Minibinder design against a DUF6878 family protein

A tryptophan near the start of a helix, just past a proline-rich stretch, marks this site on a DUF6878 family protein from Roseobacteraceae. The binder is a 70-residue, three-helix miniprotein. All structures and binding outcomes here are computed predictions, not measurements.

Target: MTSERHQRQPKGEVKATGTTEVIIPKAPDWAKINARWEAEREKTRERLRVVRAELLAALRALGVQEIEGQYDGYADSGNVQGIAVTPVGVTLGGLENRLEDFIWGMAHDLHPGFEINDGGEGALIWNVVEDRIDVAHAELYTARNEYSHEDI

Starting binder: SYPPPILDLVEQLNRLRRDIESGEATSESISRVAAIMRRVLSRNSDKEESEELRNAFLYLRSQFLEEKRQ

This is the structural model for those sequences.
Amino acid sequence: MTSERHQRQPKGEVKATGTTEVIIPKAPDWAKINARWEAEREKTRERLRVVRAELLAALRALGVQEIEGQYDGYADSGNVQGIAVTPVGVTLGGLENRLEDFIWGMAHDLHPGFEINDGGEGALIWNVVEDRIDVAHAELYTARNEYSHEDI
Amino acid sequence: SYPPPILDLVEQLNRLRRDIESGEATSESISRVAAIMRRVLSRNSDKEESEELRNAFLYLRSQFLEEKRQ
Repeated sequence: MTSERHQRQPKGEVKATGTTEVIIPKAPDWAKINARWEAEREKTRERLRVVRAELLAALRALGVQEIEGQYDGYADSGNVQGIAVTPVGVTLGGLENRLEDFIWGMAHDLHPGFEINDGGEGALIWNVVEDRIDVAHAELYTARNEYSHEDI
Repeated sequence: SYPPPILDLVEQLNRLRRDIESGEATSESISRVAAIMRRVLSRNSDKEESEELRNAFLYLRSQFLEEKRQ
């Protein structure tokens, strides 16, 4: 498999021996690039819709009126730091991991790649009674103070 | 399921593209996306996909440099 790949010409390209055009970047087919990944994103959204319906029914059966999940994303990874439940004292009965995965999935679908750059954080609030989800999200950035010193 | 890192790179390329078209891109913007691309593609086993996205970045960089000369 690893033999002579560097010697193999790409199909459909004319090989020139140092006297004609150099390969330059072609204008990307943005529609093709985006369509490929839109299909993957839609699969994620469909899964989230199914999980949302299942979690909603389970939360209502437990008597949950509202949840709030805090999340952050840094260094190419994400974390849900905890889930606050209203009313106080209602237990989630083992739903914690599914809720954390759901909260992360929702935040990441809204802001793909926020954990790759300078990071981001936010909160998801789910009004279980009305089935309304609100997300407050912040993308972070690194600011610099610049100094210079001449003739030291 | 967790979206693949390539989707994150595609979003960054689209953002860079818009910034170049609006005149808001900077050399720092280019360097940032280049670093992201290197990290994401170093883990990507699909060579054809990697070449496609690398070409997209190089194209955007050439557009940025051309506008800088004007």

Each trial edits the best design so far and is compared with it. Edited residues belong to the binder, and the partners they touch belong to the target.

1. Q12H/L53E/L60K replaces Gln12, hydrogen-bonded to target Asn117, and the third-helix leucines resting on target Ile33 and Trp30. The variant is predicted to bind far more weakly and has no reliable pose. Putting charges against nonpolar side chains is a likely cause.

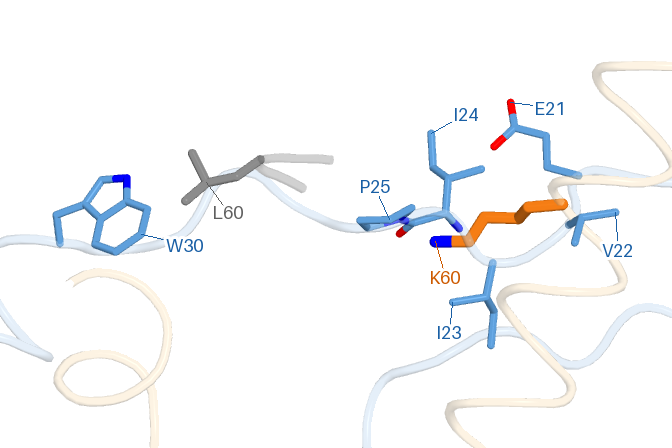
L60K near target Pro25 and Trp30, overlaid on the earlier pose, with the old side chain gray, the new one orange and target residues blue. These views use one predicted model apiece and draw its polar contacts as dashes; only those that persist from model to model count as bonds in the text.

2. R15T/K47N changes Arg15, salt-bridged to target Glu139, and Lys47, which has no lasting partner. The pair is predicted to be tolerated, with no net change. Neither new residue engages the target, so the salt bridge seems dispensable.

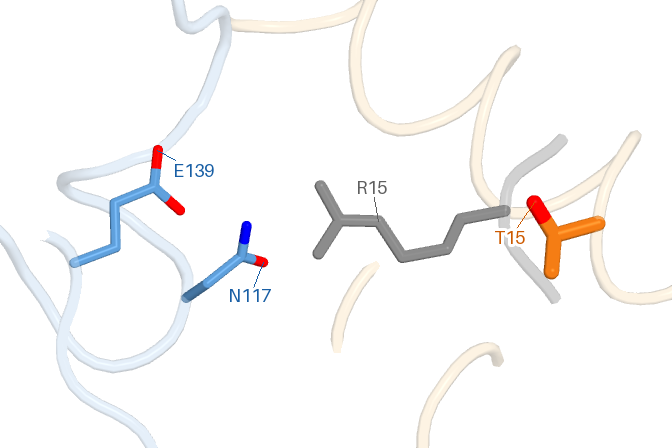
R15T with target Asn117 and Glu139.

3. R17Y/E51Q alters Arg17, which lies against target Trp30, and the non-contacting Glu51. The modelled interface deteriorates, and the binder's placement becomes uncertain. Arginine's long, flexible side chain may fit the indole better than a rigid ring does.

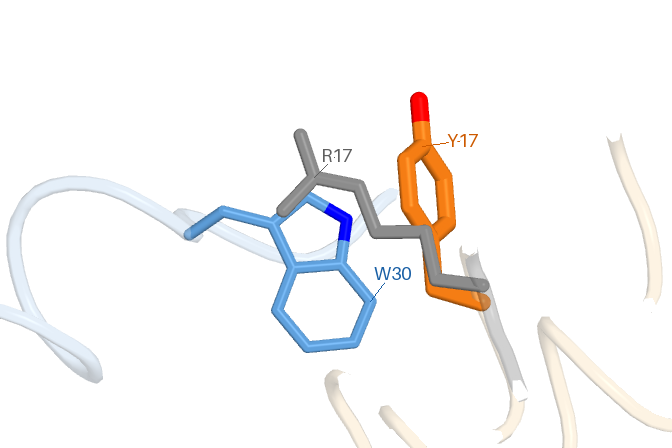
R17Y with target Trp30.

4. E49L/A56F replaces Glu49, which pairs with target Arg36, and Ala56, tucked against target Pro28 and Trp30. The edits are predicted to be severely damaging. No dependable pose emerges; phenylalanine may be too large for the alanine's space, though the lost salt bridge could also matter.

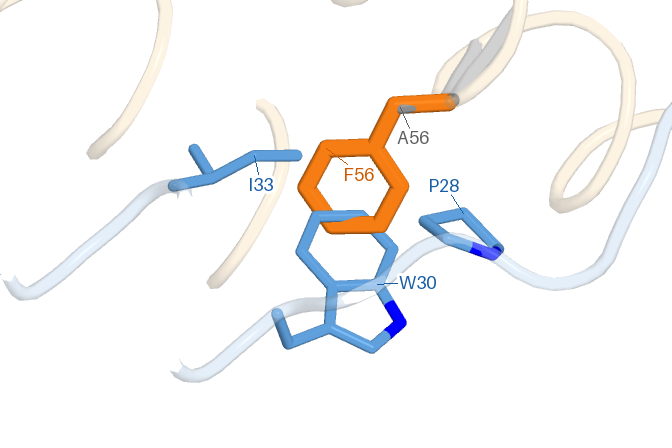
A56F, overlaid on the earlier pose, with target Pro28, Trp30 and Ile33.

5. Y2R/R15L exchanges Tyr2, resting on target Trp104, and Arg15, the partner of target Glu139. Predicted binding is about the same. Arg2 only grazes Asp76 and Leu15 finds no partner, suggesting that neither original contact contributes much in this design.

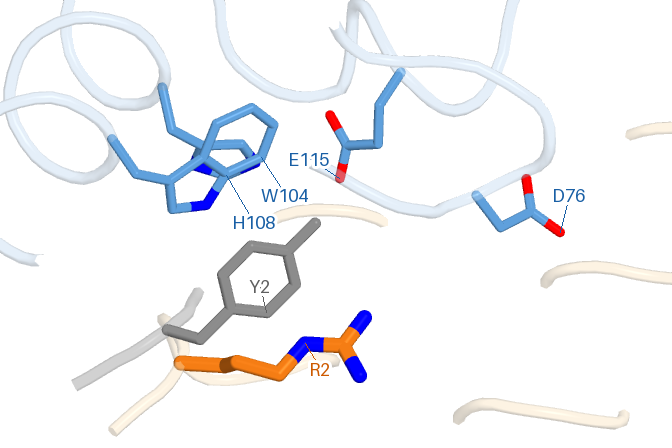
Y2R with target Asp76, Trp104 and His108.

6. In S1Y/I6L/E52T, Ser1 starts with a backbone hydrogen bond to target Arg47, Ile6 has no steady contact, and Glu52 pairs with target Lys32 while touching Ile33. The modelled interface holds level. Tyr1 packs on Arg47 and Gly105, Leu6 reaches Trp37, and Thr52 keeps only Ile33. The added packing may offset the lost salt bridge.

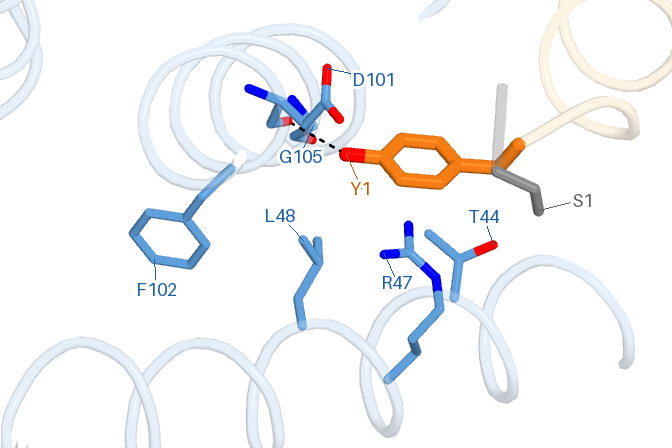
S1Y with target Arg47, Asp101 and Gly105.

7. N14G/K47E removes the Asn14 side chain, hydrogen-bonded to target Asn34, and reverses the charge of the unengaged Lys47. Both together are predicted to be tolerated, leaving binding much as before. Neither replacement holds a contact, so that hydrogen bond appears to add little.

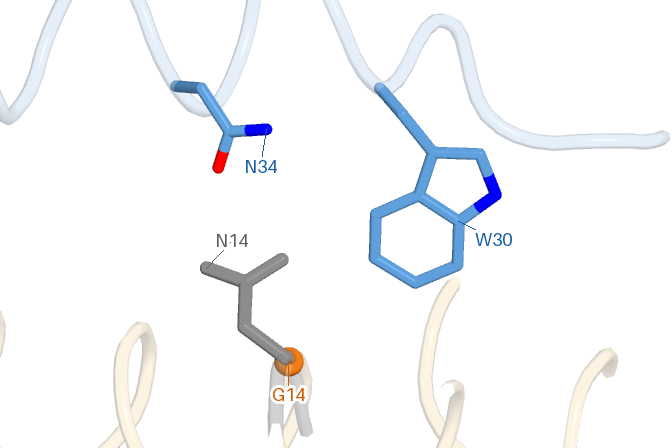
N14G with target Trp30 and Asn34.

8. Q12R/R17H/N55F changes Gln12, bonded to target Asn117, Arg17 on target Trp30, and Asn55, which touches target Pro25 and bonds to the Lys26 backbone. This variant is predicted to bind more weakly, without a trustworthy pose. A ring again replaces Arg17, but any of the edits could be responsible.

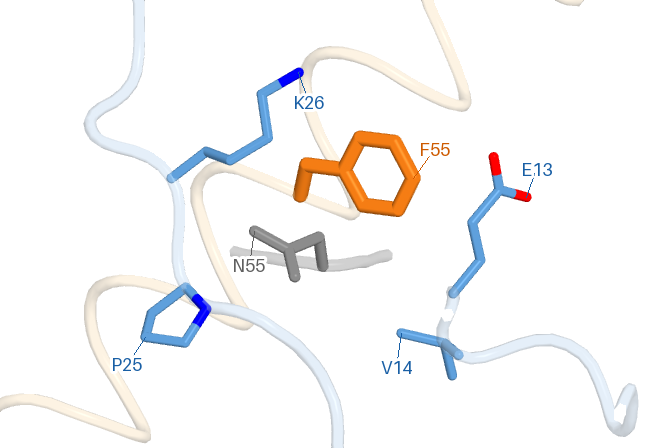
N55F with target Pro25 and Lys26.

9. D8F/Y59I replaces Asp8, which hydrogen-bonds to target His108 and the Gly113 backbone close to Glu115, and Tyr59, which covers target Pro25 through Pro28. The combination is predicted to be damaging, and the pose is unresolved. Phenylalanine cannot make those hydrogen bonds, and isoleucine probably covers the prolines less well.

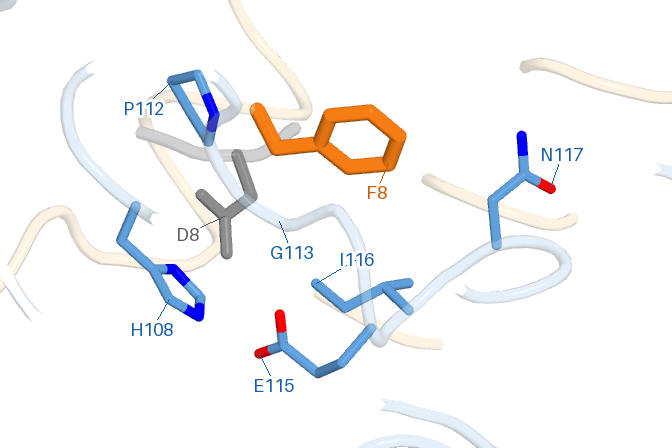
D8F with target His108, Gly113 and Glu115.

10. D8S/I36F/E49Y edits Asp8 again, along with second-helix Ile36, on target Ile116, and Glu49, paired with target Arg36. The modelled interface improves, making this the best design so far. Ser8 keeps the hydrogen bonds and adds one to Glu115, plausibly turning charge repulsion into attraction. Phe36 spans Asp76 and Ile116, while Tyr49 lies on Arg36 and bonds to the Ile33 backbone. Their separate contributions are unknown.

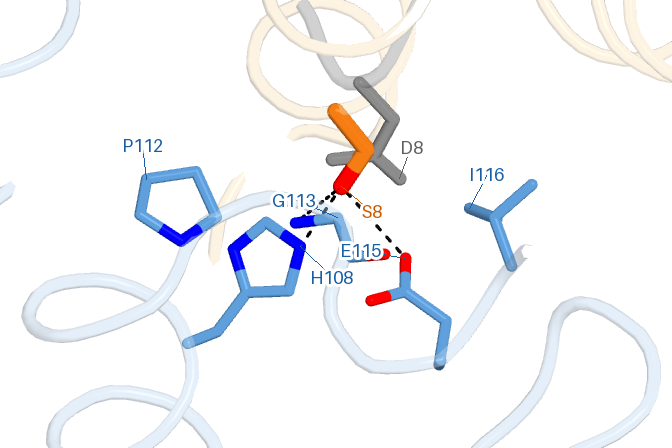
D8S with target His108, Gly113 and Glu115.

11. P3D/R15Y/A56M changes Pro3, against target Gly105 and His108, Arg15, paired with target Glu139, and Ala56, beside target Pro28 and Trp30. Binding is predicted to weaken. Asp3 and Tyr15 make no lasting contact. Met56 reaches Ile33, but binder Leu13 leaves Trp30 and binder Leu53 leaves Ile33, as though the extra bulk pries the surfaces apart.

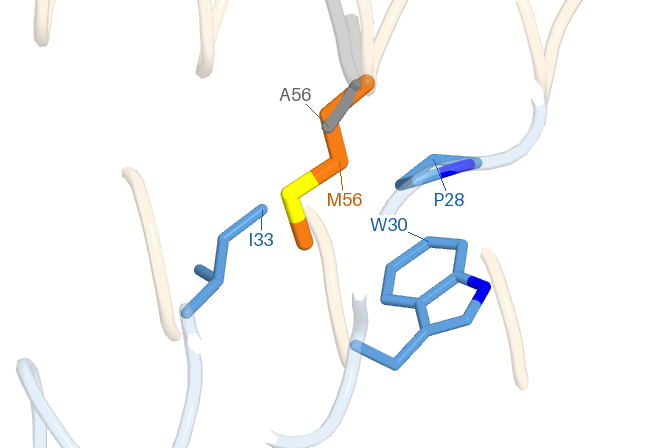
A56M with target Pro28, Trp30 and Ile33.

12. Q12A/E52D shortens Gln12, now on target Ile116, and Glu52, which touches target Ile33 and pairs with Lys32. The variant is predicted to bind more tightly and is carried forward. Ala12 just brushes Ile116, Asp52 keeps the salt bridge, and binder Glu48 joins it at Lys32. Binder Tyr49 also settles onto Ile33, so shorter side chains may let neighbours fit better.

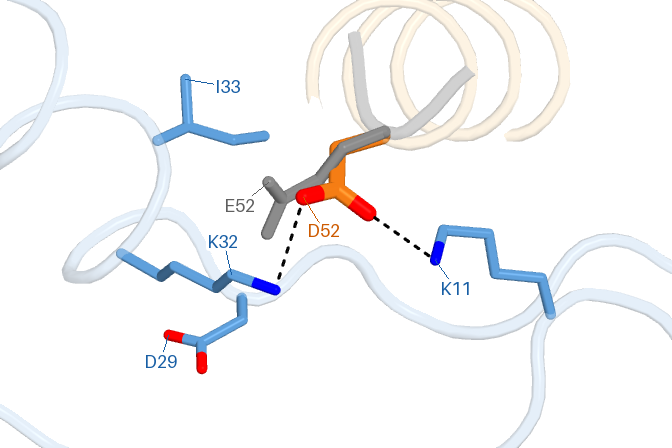
E52D with target Lys11, Lys32 and Ile33.

13. P3N/S8T/V10M alters Pro3, on target Trp104 and His108, Ser8, bonded to target His108 and Glu115, and Val10, on target Trp37. The modelled interface deteriorates. Asn3 trades Trp104 for Gly105, Thr8 keeps its hydrogen bonds and touches Ile116, and Met10 adds Ile33. Binder Leu13 and Asn14 lose Trp30 and Asn34, perhaps because added bulk displaces the first helix.

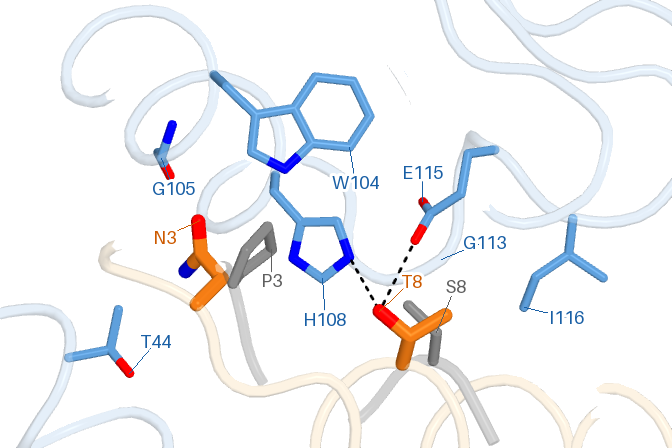
S8T and P3N with target Trp104, His108, Glu115 and Ile116.

14. L7Y/E11A/L53Y replaces Leu7, against target Trp37, Glu40 and Arg41, Glu11, on target Pro112 and Gly113, and Leu53, on target Ile33. Weaker binding is predicted. Tyr7 loses Glu40, Ala11 touches Trp37 and Pro112, and Tyr53 stays on Ile33. The larger rings may shift the binder, whose Ser8 and Asp46 lose their links to target Glu115 and Arg36.

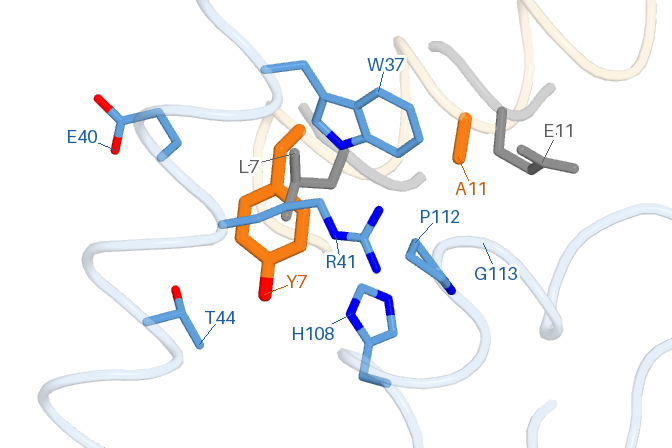
L7Y and E11A with target Trp37, Arg41 and Pro112.

15. Y2F/A56V takes the hydroxyl from Tyr2, which now bonds to target Asp101 and packs on Trp104, and enlarges Ala56 beside target Pro28 and Trp30. The pair is predicted to be damaging. Phe2 keeps only Trp104; Val56 adds Ile33 while binder Leu13 again leaves Trp30. Either the missing hydrogen bond or crowding could explain it.

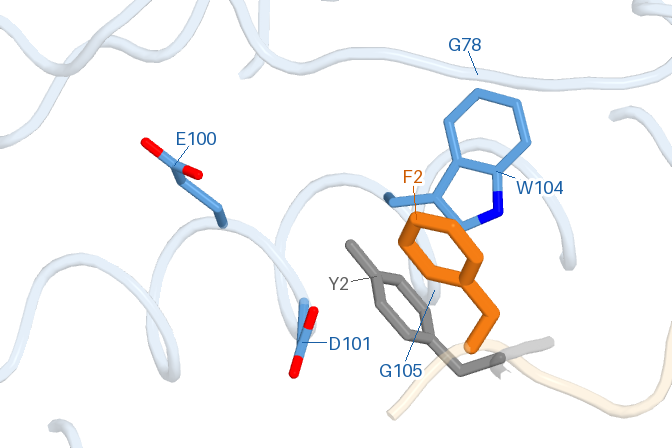
Y2F with target Asp101 and Trp104.

16. S8A/N14Q edits Ser8, bonded to target His108 and Glu115, and Asn14, bonded to target Asn34. The design is predicted to bind more weakly. Gln14 retains its bond and gains Trp30, whereas Ala8 only skims its neighbours, making the lost hydroxyl the likelier cause.

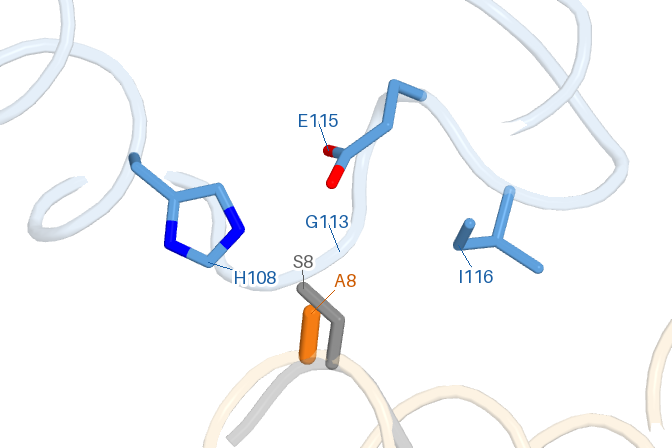
S8A with target His108, Gly113 and Glu115.

17. S8I/L60F replaces the same hydrogen-bonding serine and Leu60, which rests on target Trp30. The modelled interface deteriorates sharply. Ile8 packs on His108 and Ile116 but cannot hydrogen-bond through its side chain. Phe60 covers Pro28 and Trp30, while binder Leu13 loses Trp30. The new packing apparently fails to make up for these losses.

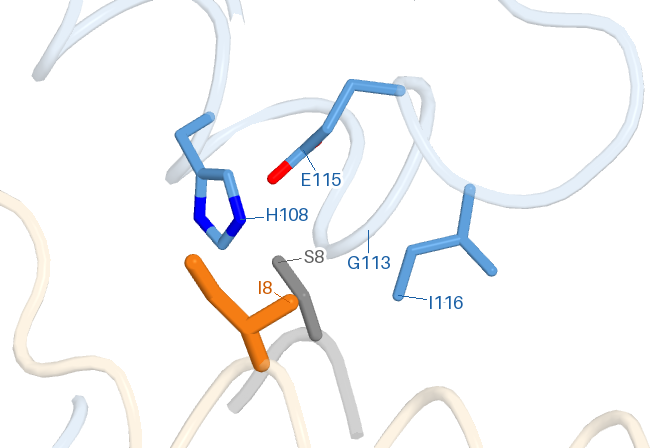
S8I with target His108, Glu115 and Ile116.

18. E11V/F64H changes Glu11, against target Pro112 and Gly113, and Phe64, which has no steady contact. The edits are predicted to be strongly advantageous and are kept. Val11 bridges Trp37 and Pro112, nonpolar surfaces that probably suit it better than a carboxylate, and binder Tyr2 gains a bond to the Glu100 backbone. His64 remains unengaged, though an indirect effect is possible.

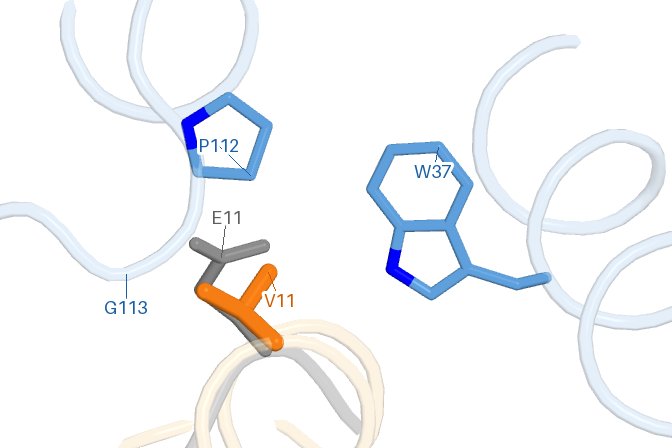
E11V with target Trp37, Pro112 and Gly113.

19. Y2V/R15E/M37Q replaces Tyr2, now packed on target Gly78, Asp101 and Trp104 and hydrogen-bonded to Gly78, Glu100 and Asp101. Arg15 only grazes the target loop around Gly113, and Met37 has no partner. Predicted binding weakens. Val2 moves to Glu40, Glu15 brushes Asn117, and Gln37 stays free. Binder Pro4 and Pro5 lose their contacts, suggesting that Tyr2 has come to anchor the N-terminal loop.

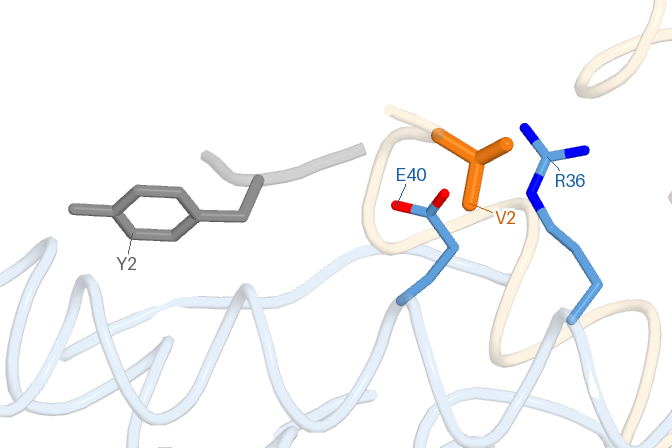
Y2V with target Arg36 and Glu40, the old binder overlaid on the new pose.

The best design overall comes from trial 18 and carries D8S/E11V/Q12A/I36F/E49Y/E52D/F64H. It has a confidently modelled interface and is predicted to bind far more tightly than the starting binder.

Final binder: SYPPPILSLVVALNRLRRDIESGEATSESISRVAAFMRRVLSRNSDKEYSEDLRNAFLYLRSQHLEEKRQ

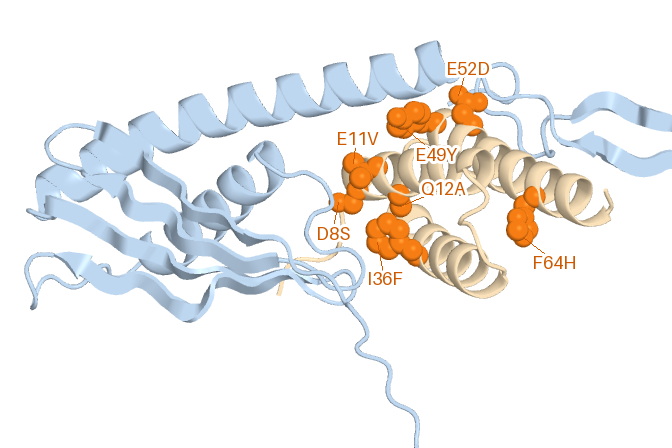
The final complex, with the target pale blue, the binder pale orange and side chains that differ from the start as orange spheres.

The predictions favor close, uncrowded packing around target Trp30, Ile33 and Trp37, although no trial isolates a single edit. Binder Leu13, Arg17, Ala56 and Leu60 surround Trp30, Leu53 meets Ile33, and Tyr59 covers the proline-rich stretch. Leu7, Val10 and a small nonpolar residue at position 11, here valine, pack on Trp37.

At the polar patches, they favor serine at binder position 8 for target His108 and Glu115, tyrosine at 2 for target Asp101 and Trp104, and acids at 48 and 52 for target Lys32. Aromatics at binder positions 36 and 49 suit target Ile116 and Arg36, and alanine suffices at 12. Binder positions 15 and 47 look permissive.

The changes to avoid, judging by the predictions, are anything larger than alanine at 56, rings at 17, charges or extra bulk at 53 and 60, and nonpolar or branched replacements for Ser8. New contacts are a poor guide on their own: every variant that separates binder Leu13 from target Trp30 is predicted to bind more weakly, whatever it gains elsewhere.